# Nanobody mutations against an Impact N-terminal domain-containing protein

Target, an Impact N-terminal domain-containing protein from Bacillota (possibly a single domain): MKLIKTNTIEIKKSKFLAYNYTITSQDEVKEILQNLKDEHKKARHIVYAYKLPNTAGKSDDKEPRGTAGLPLYNILELNNKENTLLVVVRYFGGTKLGAGPLTRAYKNAGISVLN

Starting nanobody, numbered sequentially along the chain: EVQLLESGGGLVQAGDSLRLSCAASGRGLIILYMGWFRQAPGKEREFVAAIRQILDETYYADSVKGRFTISRDNAKNTVYLQMNSLKPEDTAIYYCAARVRPRRRFSLSQDSFQYWGQGTQVTVSS

Structure prediction before any mutation:
Amino acid sequence: MKLIKTNTIEIKKSKFLAYNYTITSQDEVKEILQNLKDEHKKARHIVYAYKLPNTAGKSDDKEPRGTAGLPLYNILELNNKENTLLVVVRYFGGTKLGAGPLTRAYKNAGISVLN
Amino acid sequence: EVQLLESGGGLVQAGDSLRLSCAASGRGLIILYMGWFRQAPGKEREFVAAIRQILDETYYADSVKGRFTISRDNAKNTVYLQMNSLKPEDTAIYYCAARVRPRRRFSLSQDSFQYWGQGTQVTVSS
Repeated sequence: MKLIKTNTIEIKKSKFLAYNYTITSQDEVKEILQNLKDEHKKARHIVYAYKLPNTAGKSDDKEPRGTAGLPLYNILELNNKENTLLVVVRYFGGTKLGAGPLTRAYKNAGISVLN
Repeated sequence: EVQLLESGGGLVQAGDSLRLSCAASGRGLIILYMGWFRQAPGKEREFVAAIRQILDETYYADSVKGRFTISRDNAKNTVYLQMNSLKPEDTAIYYCAARVRPRRRFSLSQDSFQYWGQGTQVTVSS
């Protein structure tokens, strides 16, 4: 597994930390997510999507259904990414985002670490 | 890549204060921690202070606690080490360090930091 690129986006004081990893297996996905969970224990959400040749996965991690994991997964699909894990760690900034702005925040965070 | 540039070192007398700065530049990586290590002649490099960038949590070696303060300017990716009540035993090369890799267990050992500055000399005369 290899960390390719990272970026931070801030919207209404919420911080979205995006991570792009190259992965070869679901075991690597599990290891990366555990590392991020332990590093970012105070984060509100650790959202992800991944694609491997024969499997894929995503999670909203307690964000409203379909607002976080699905935007990241769609980025992987639309850009023909394989062997790729996108993770976005969110620290809540005190101001709630509606579903539209939240979906765009996760999408923009994921796009910012492509290439 | 992350590049670290230290400044502010020099020669001072015991009891004086000195402020070190470390500017981080470069693209593509989130910096999780920035900190300071020091190395006196004939000794191993030792931890001095660190700040966790996202949460502003600070950590200090016992030998500097109460005398040194680490802080940062979020807008500039710069960290500062305010060193008060300096003693001759604080004489060392001070290195800025940055950590970018997430880890499972909390650690401030030097091997948990991936990027290092070239160091700035601090000399405290009696």

All structures and outcomes here were predicted by a structural model, and none was verified by measurement.

## CDR3 and the target helix ending at Glu39

The first variant paired L29D with P102H, and predicted affinity decreased sharply. In the starting design, binder Pro102 in CDR3 rested against target Tyr19, Asn35, Leu36 and Glu39, while Leu29 in CDR1 grazed target Leu3 and Thr6. The variant could not be placed confidently on the target. Histidine may have fitted poorly where the compact proline ring sat, although the new aspartate could also have contributed.

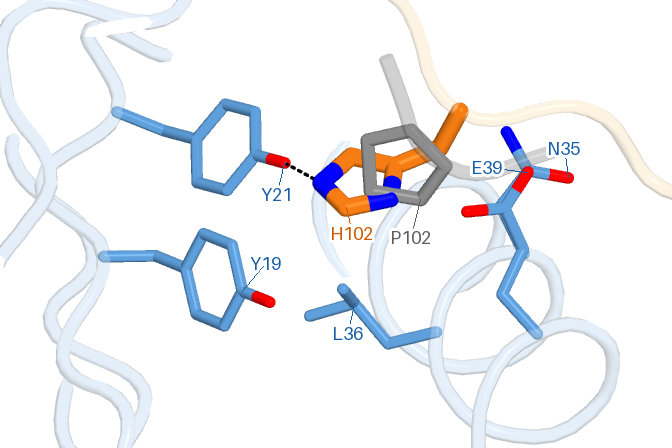
P102H among target Tyr19, Tyr21, Asn35, Leu36 and Glu39, with the old side chain gray, the new one orange and target residues blue. In every panel, a dashed line is a polar contact in that particular model; only those that persist from model to model count as bonds in the text.

With R99M and R103F, predicted binding was far weaker. Both CDR3 arginines had engaged target Glu39, Arg99 through a salt bridge and Arg103 through a backbone hydrogen bond. No reliable pose remained. Methionine cannot pair with a carboxylate, so losing positive charge here was a plausible cause.

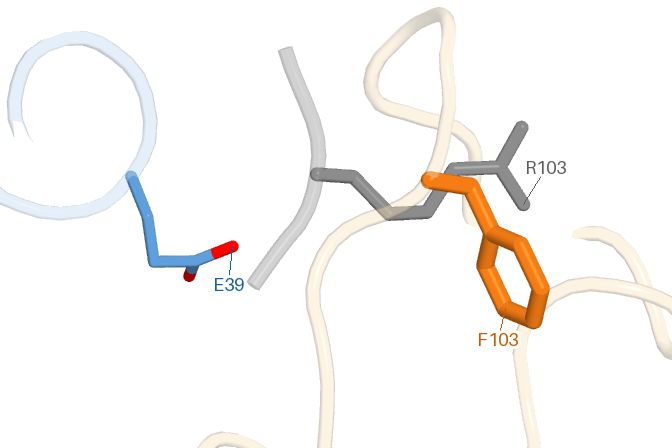
R103F beside target Glu39, overlaid on the earlier pose.

## CDR2 and binder Arg104

The CDR2 variant R52N with I54Y was inferior by the score. Binder Arg52 had formed a salt bridge with target Glu39 and a hydrogen bond to its backbone, whereas Asn52 found no steady partner. Binder Tyr54 kept the isoleucine's contacts with target Leu17 and Tyr91 and also reached Lys15, while binder Arg104 lost target Gln34. The added aromatic packing apparently did not offset these losses.

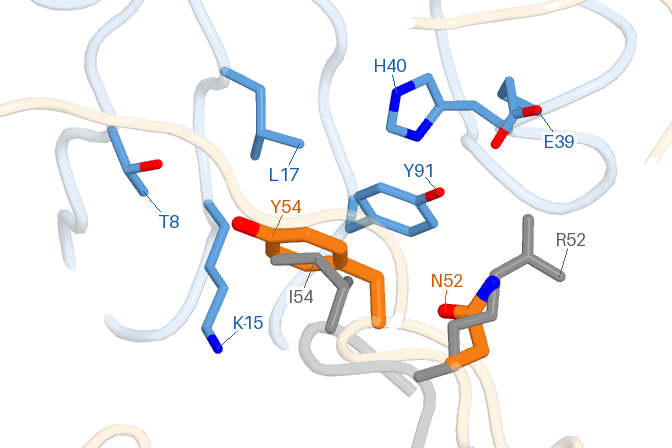
I54Y and R52N with target Lys15, Leu17, Glu39 and Tyr91.

Combining R52N, L55M and R104P was predicted to destabilize the complex severely. Besides the binder's Arg52 link to target Glu39, this altered Leu55, which had lain against target Lys42 and Tyr91, and Arg104, which had leaned on target Gln34 and Asp38. The new contacts were uncertain. Proline restricts the backbone and may have distorted CDR3, but its effect was not isolated.

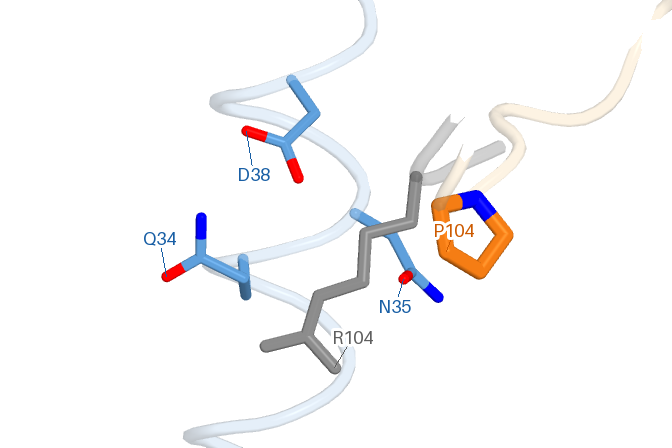
R104P near target Gln34, Asn35 and Asp38, overlaid on the earlier pose.

Predicted binding was also greatly reduced by L29I with R104T. No dependable pose emerged. Binder Leu29 had made only glancing contacts, so the likelier cause was binder Thr104, perhaps too short to lie along target Gln34 and Asp38 as arginine had.

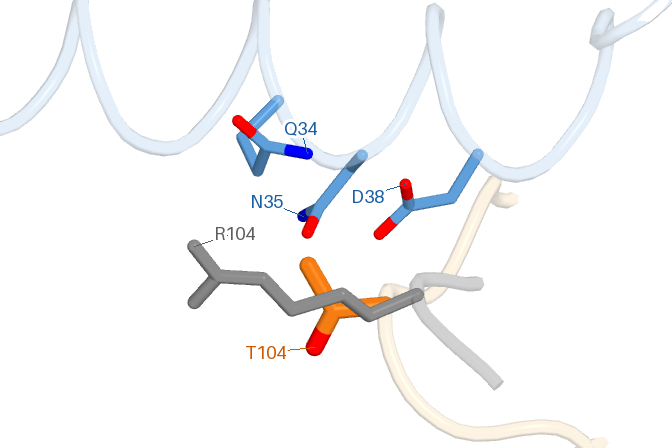
R104T beside target Gln34, Asn35 and Asp38.

## CDR1 between the target strands and Glu39

L32E with Y33V caused a large decrease in predicted affinity. Binder Leu32 had packed against target Glu39, which binder Tyr33 touched only lightly. The variant's placement was unresolved, but a glutamate at position 32 could have repelled that acidic target side chain.

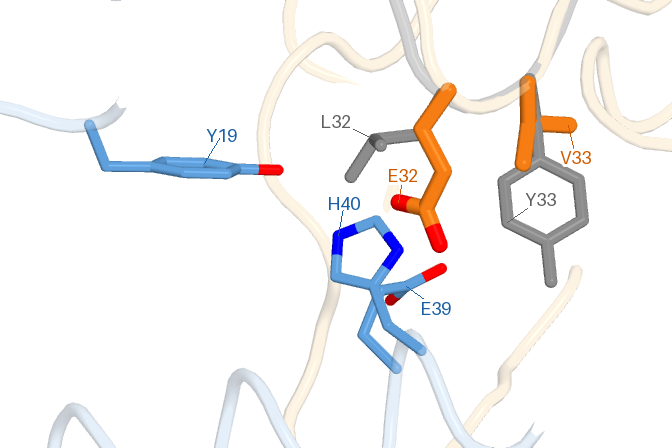
L32E and Y33V near target Tyr19, Glu39 and His40, overlaid on the earlier pose.

A variant carrying I30W, L32Y and Y33F was far inferior by the score. Binder Ile30 had nestled among target Thr6, Asn7, Leu17 and Tyr19, with a backbone hydrogen bond to Thr6, and the other two positions bordered target Glu39. Larger rings at 30 and 32 may have crowded these sites, though there was no trustworthy pose to confirm it.

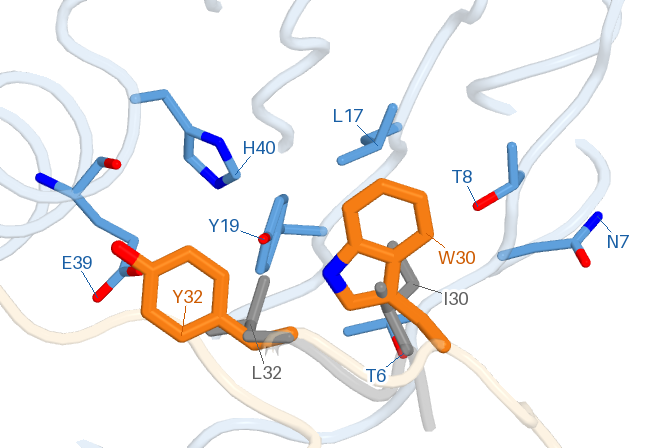
I30W and L32Y near target Thr6, Leu17, Tyr19 and Glu39, overlaid on the earlier pose.

L29S, Y33F and R99N together made predicted binding much weaker. The model settled on no convincing arrangement. Binder Leu29 and Tyr33 had been marginal contacts, whereas binder Arg99 had supplied a salt bridge to target Glu39 that neutral asparagine could not replace, making it the leading suspect. The starting design remained the running best.

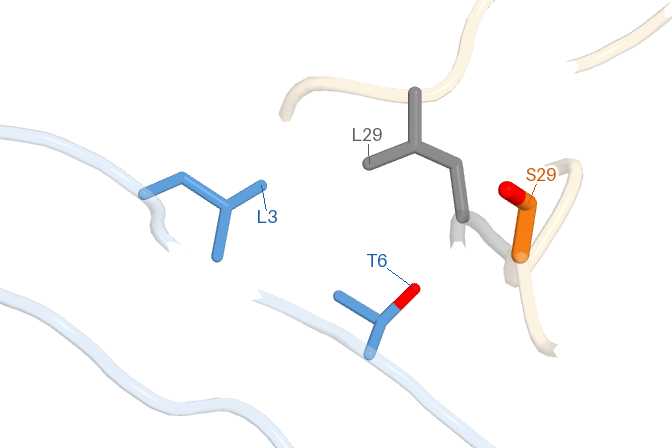
L29S beside target Leu3 and Thr6.

## The rim at target Asp38, Asn7 and Lys42

With D56G and R105G, predicted affinity increased. Neither original binder residue had held a steady target contact. Gly56 in CDR2 still had none, but Gly105 in CDR3 formed a backbone hydrogen bond to target Asp38, and binder Ile54 gained contact with target Lys15. Glycine's flexibility may have let the loops settle more favorably. Both mutations were carried forward in the running best.

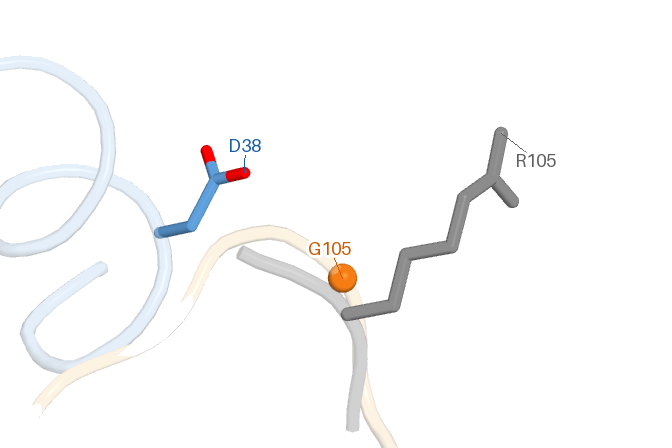
R105G beside target Asp38.

Adding G28N, R101I and Q114D improved predicted binding. In CDR1, Asn28 packed against target Asn7, giving up the glycine's backbone hydrogen bonds to target Thr6. In CDR3, position 101 still only brushed target Glu39, position 114 still lacked a steady partner, and Pro102 lost its contact with that glutamate. The contacts did not explain the gain. All three mutations entered the running best.

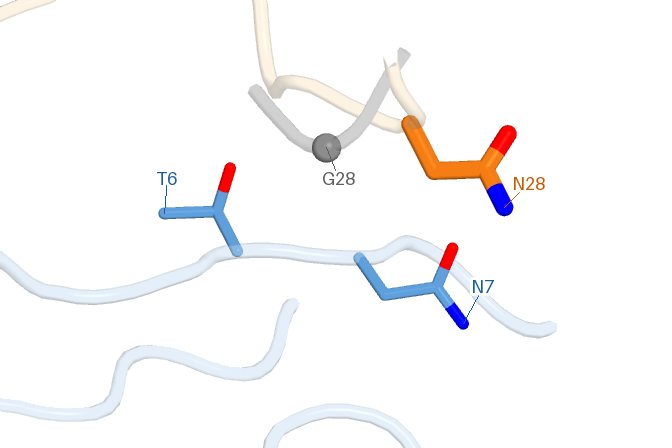
G28N beside target Thr6 and Asn7.

L29I with L55D was predicted to stabilize the complex, and this variant became the running best. Binder Asp55 exchanged leucine's packing against target Lys42 and Tyr91 for a salt bridge with Lys42. That pairing may have outweighed several apparent costs: binder Arg52 lost its hydrogen bond to the target Glu39 backbone and sat near the similarly charged lysine, while binder Ile54 lost target Lys15 and Leu17.

Binder Ile29 merely skimmed target Thr6, as leucine had. Its acceptance here suggested that R104T had been the costly half of the earlier pair, although the surrounding sequence differed.

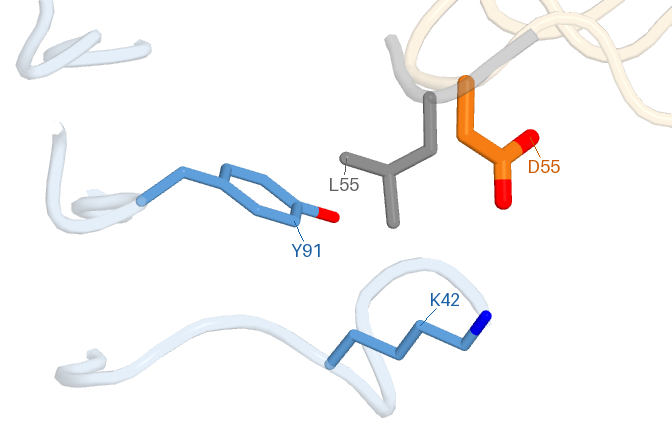
L55D beside target Lys42 and Tyr91.

## CDR1 and CDR3 around target Tyr19 and Glu39

Relative to this running best, L32W with R103S gave far weaker predicted binding. Binder Leu32 had packed against target Glu39, and binder Arg103 had made a backbone hydrogen bond to it. The variant had no credible pose. Tryptophan may have been too bulky, and serine, though capable of the same backbone bond, removed a positive charge near the glutamate.

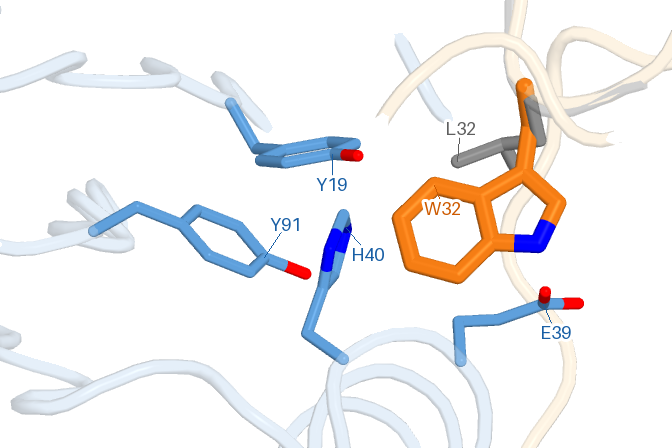
L32W near target Tyr19, Glu39, His40 and Tyr91, overlaid on the earlier pose.

At the same positions, L32V with R103Y decreased predicted affinity steeply. Again the new contacts could not be established. Valine is smaller than leucine, so bulk at binder position 32 could not account for every result there. Leucine's particular shape may have suited target Glu39, or losing binder Arg103 may have dominated.

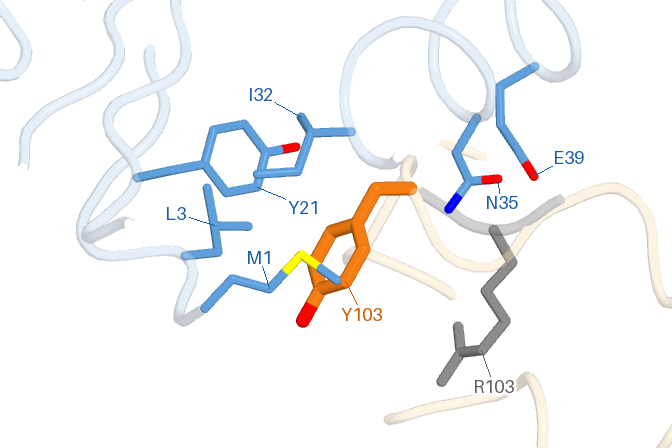
R103Y with target Leu3, Tyr21, Ile32, Asn35 and Glu39.

Predicted binding was reduced by I30M with Y33I. Binder Met30 kept the backbone hydrogen bond to target Thr6 and the packing against Thr6, Leu17 and Tyr19, and binder Ile33 still grazed target Glu39. However, binder positions 28 and 30 both lost target Asn7.

Other shifts looked favorable: binder Asn28 gained a backbone bond to target Thr6, binder Ile54 and Arg104 reached target Leu17 and Asp38 respectively, and binder Arg52 no longer neighbored target Lys42. The contacts therefore gave no clear explanation, though branched isoleucine may have fitted position 30 better than flexible methionine.

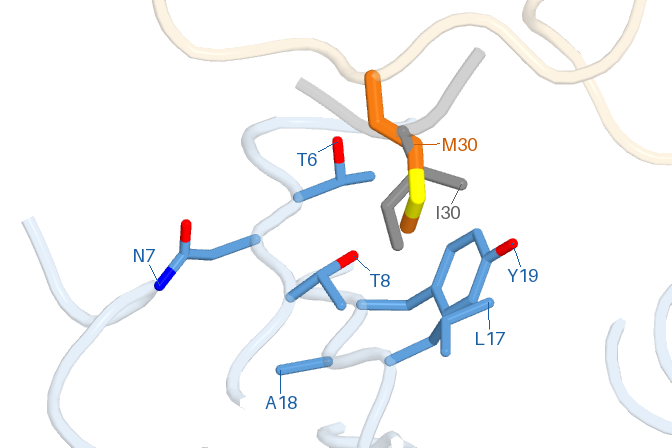
I30M among target Thr6, Asn7, Leu17 and Tyr19.

L32Y, R103G and R104I were predicted to destabilize the complex greatly. In the running best, binder Leu32 and Arg103 met target Glu39, while binder Arg104 lay against target Gln34 and made a backbone hydrogen bond to target Asn35. The variant could not be docked with confidence, possibly because it removed positive charges beside an acidic helix while also enlarging position 32.

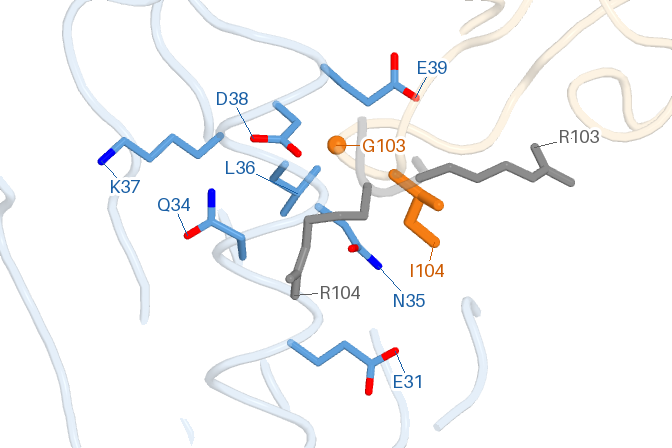
R104I and R103G along target Gln34, Asn35, Asp38 and Glu39, overlaid on the earlier pose.

## The whole interface

The best design carried G28N, L29I, L55D, D56G, R101I, R105G and Q114D. It was far superior to the start by the score, and its interface was modelled with confidence.

Final nanobody: EVQLLESGGGLVQAGDSLRLSCAASGRNIIILYMGWFRQAPGKEREFVAAIRQIDGETYYADSVKGRFTISRDNAKNTVYLQMNSLKPEDTAIYYCAARVIPRRGFSLSQDSFDYWGQGTQVTVSS

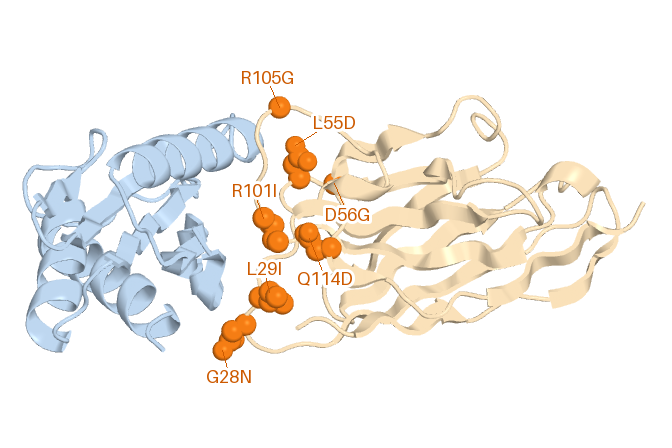
The final complex, with the target pale blue, the binder pale orange and side chains that differ from the start as orange spheres.

Because every variant combined mutations, preferences at single positions remained inferences. Around target Glu39, the predictions favored binder Arg99 for a salt bridge, Arg103 with its backbone hydrogen bond, and Leu32 for aliphatic packing. Along the same helix, they favored compact binder Pro102 against target Asn35, Leu36 and neighboring Tyr19, long binder Arg104 at target Gln34, and flexible binder Gly105 at target Asp38.

On the target strands, the predictions favored branched hydrophobic side chains: binder Ile30 among target Thr6, Asn7, Leu17 and Tyr19, and binder Ile54 against target Tyr91. They also favored binder Asn28 beside target Asn7 and an acidic residue at binder position 55 opposite target Lys42.

The changes to avoid, by these predictions, were combinations that removed binder Arg52, Arg99, Arg103 or Arg104, or replaced Ile30, Leu32 or Pro102. Every variant that altered binder Tyr33 also scored worse, despite that residue's light contact.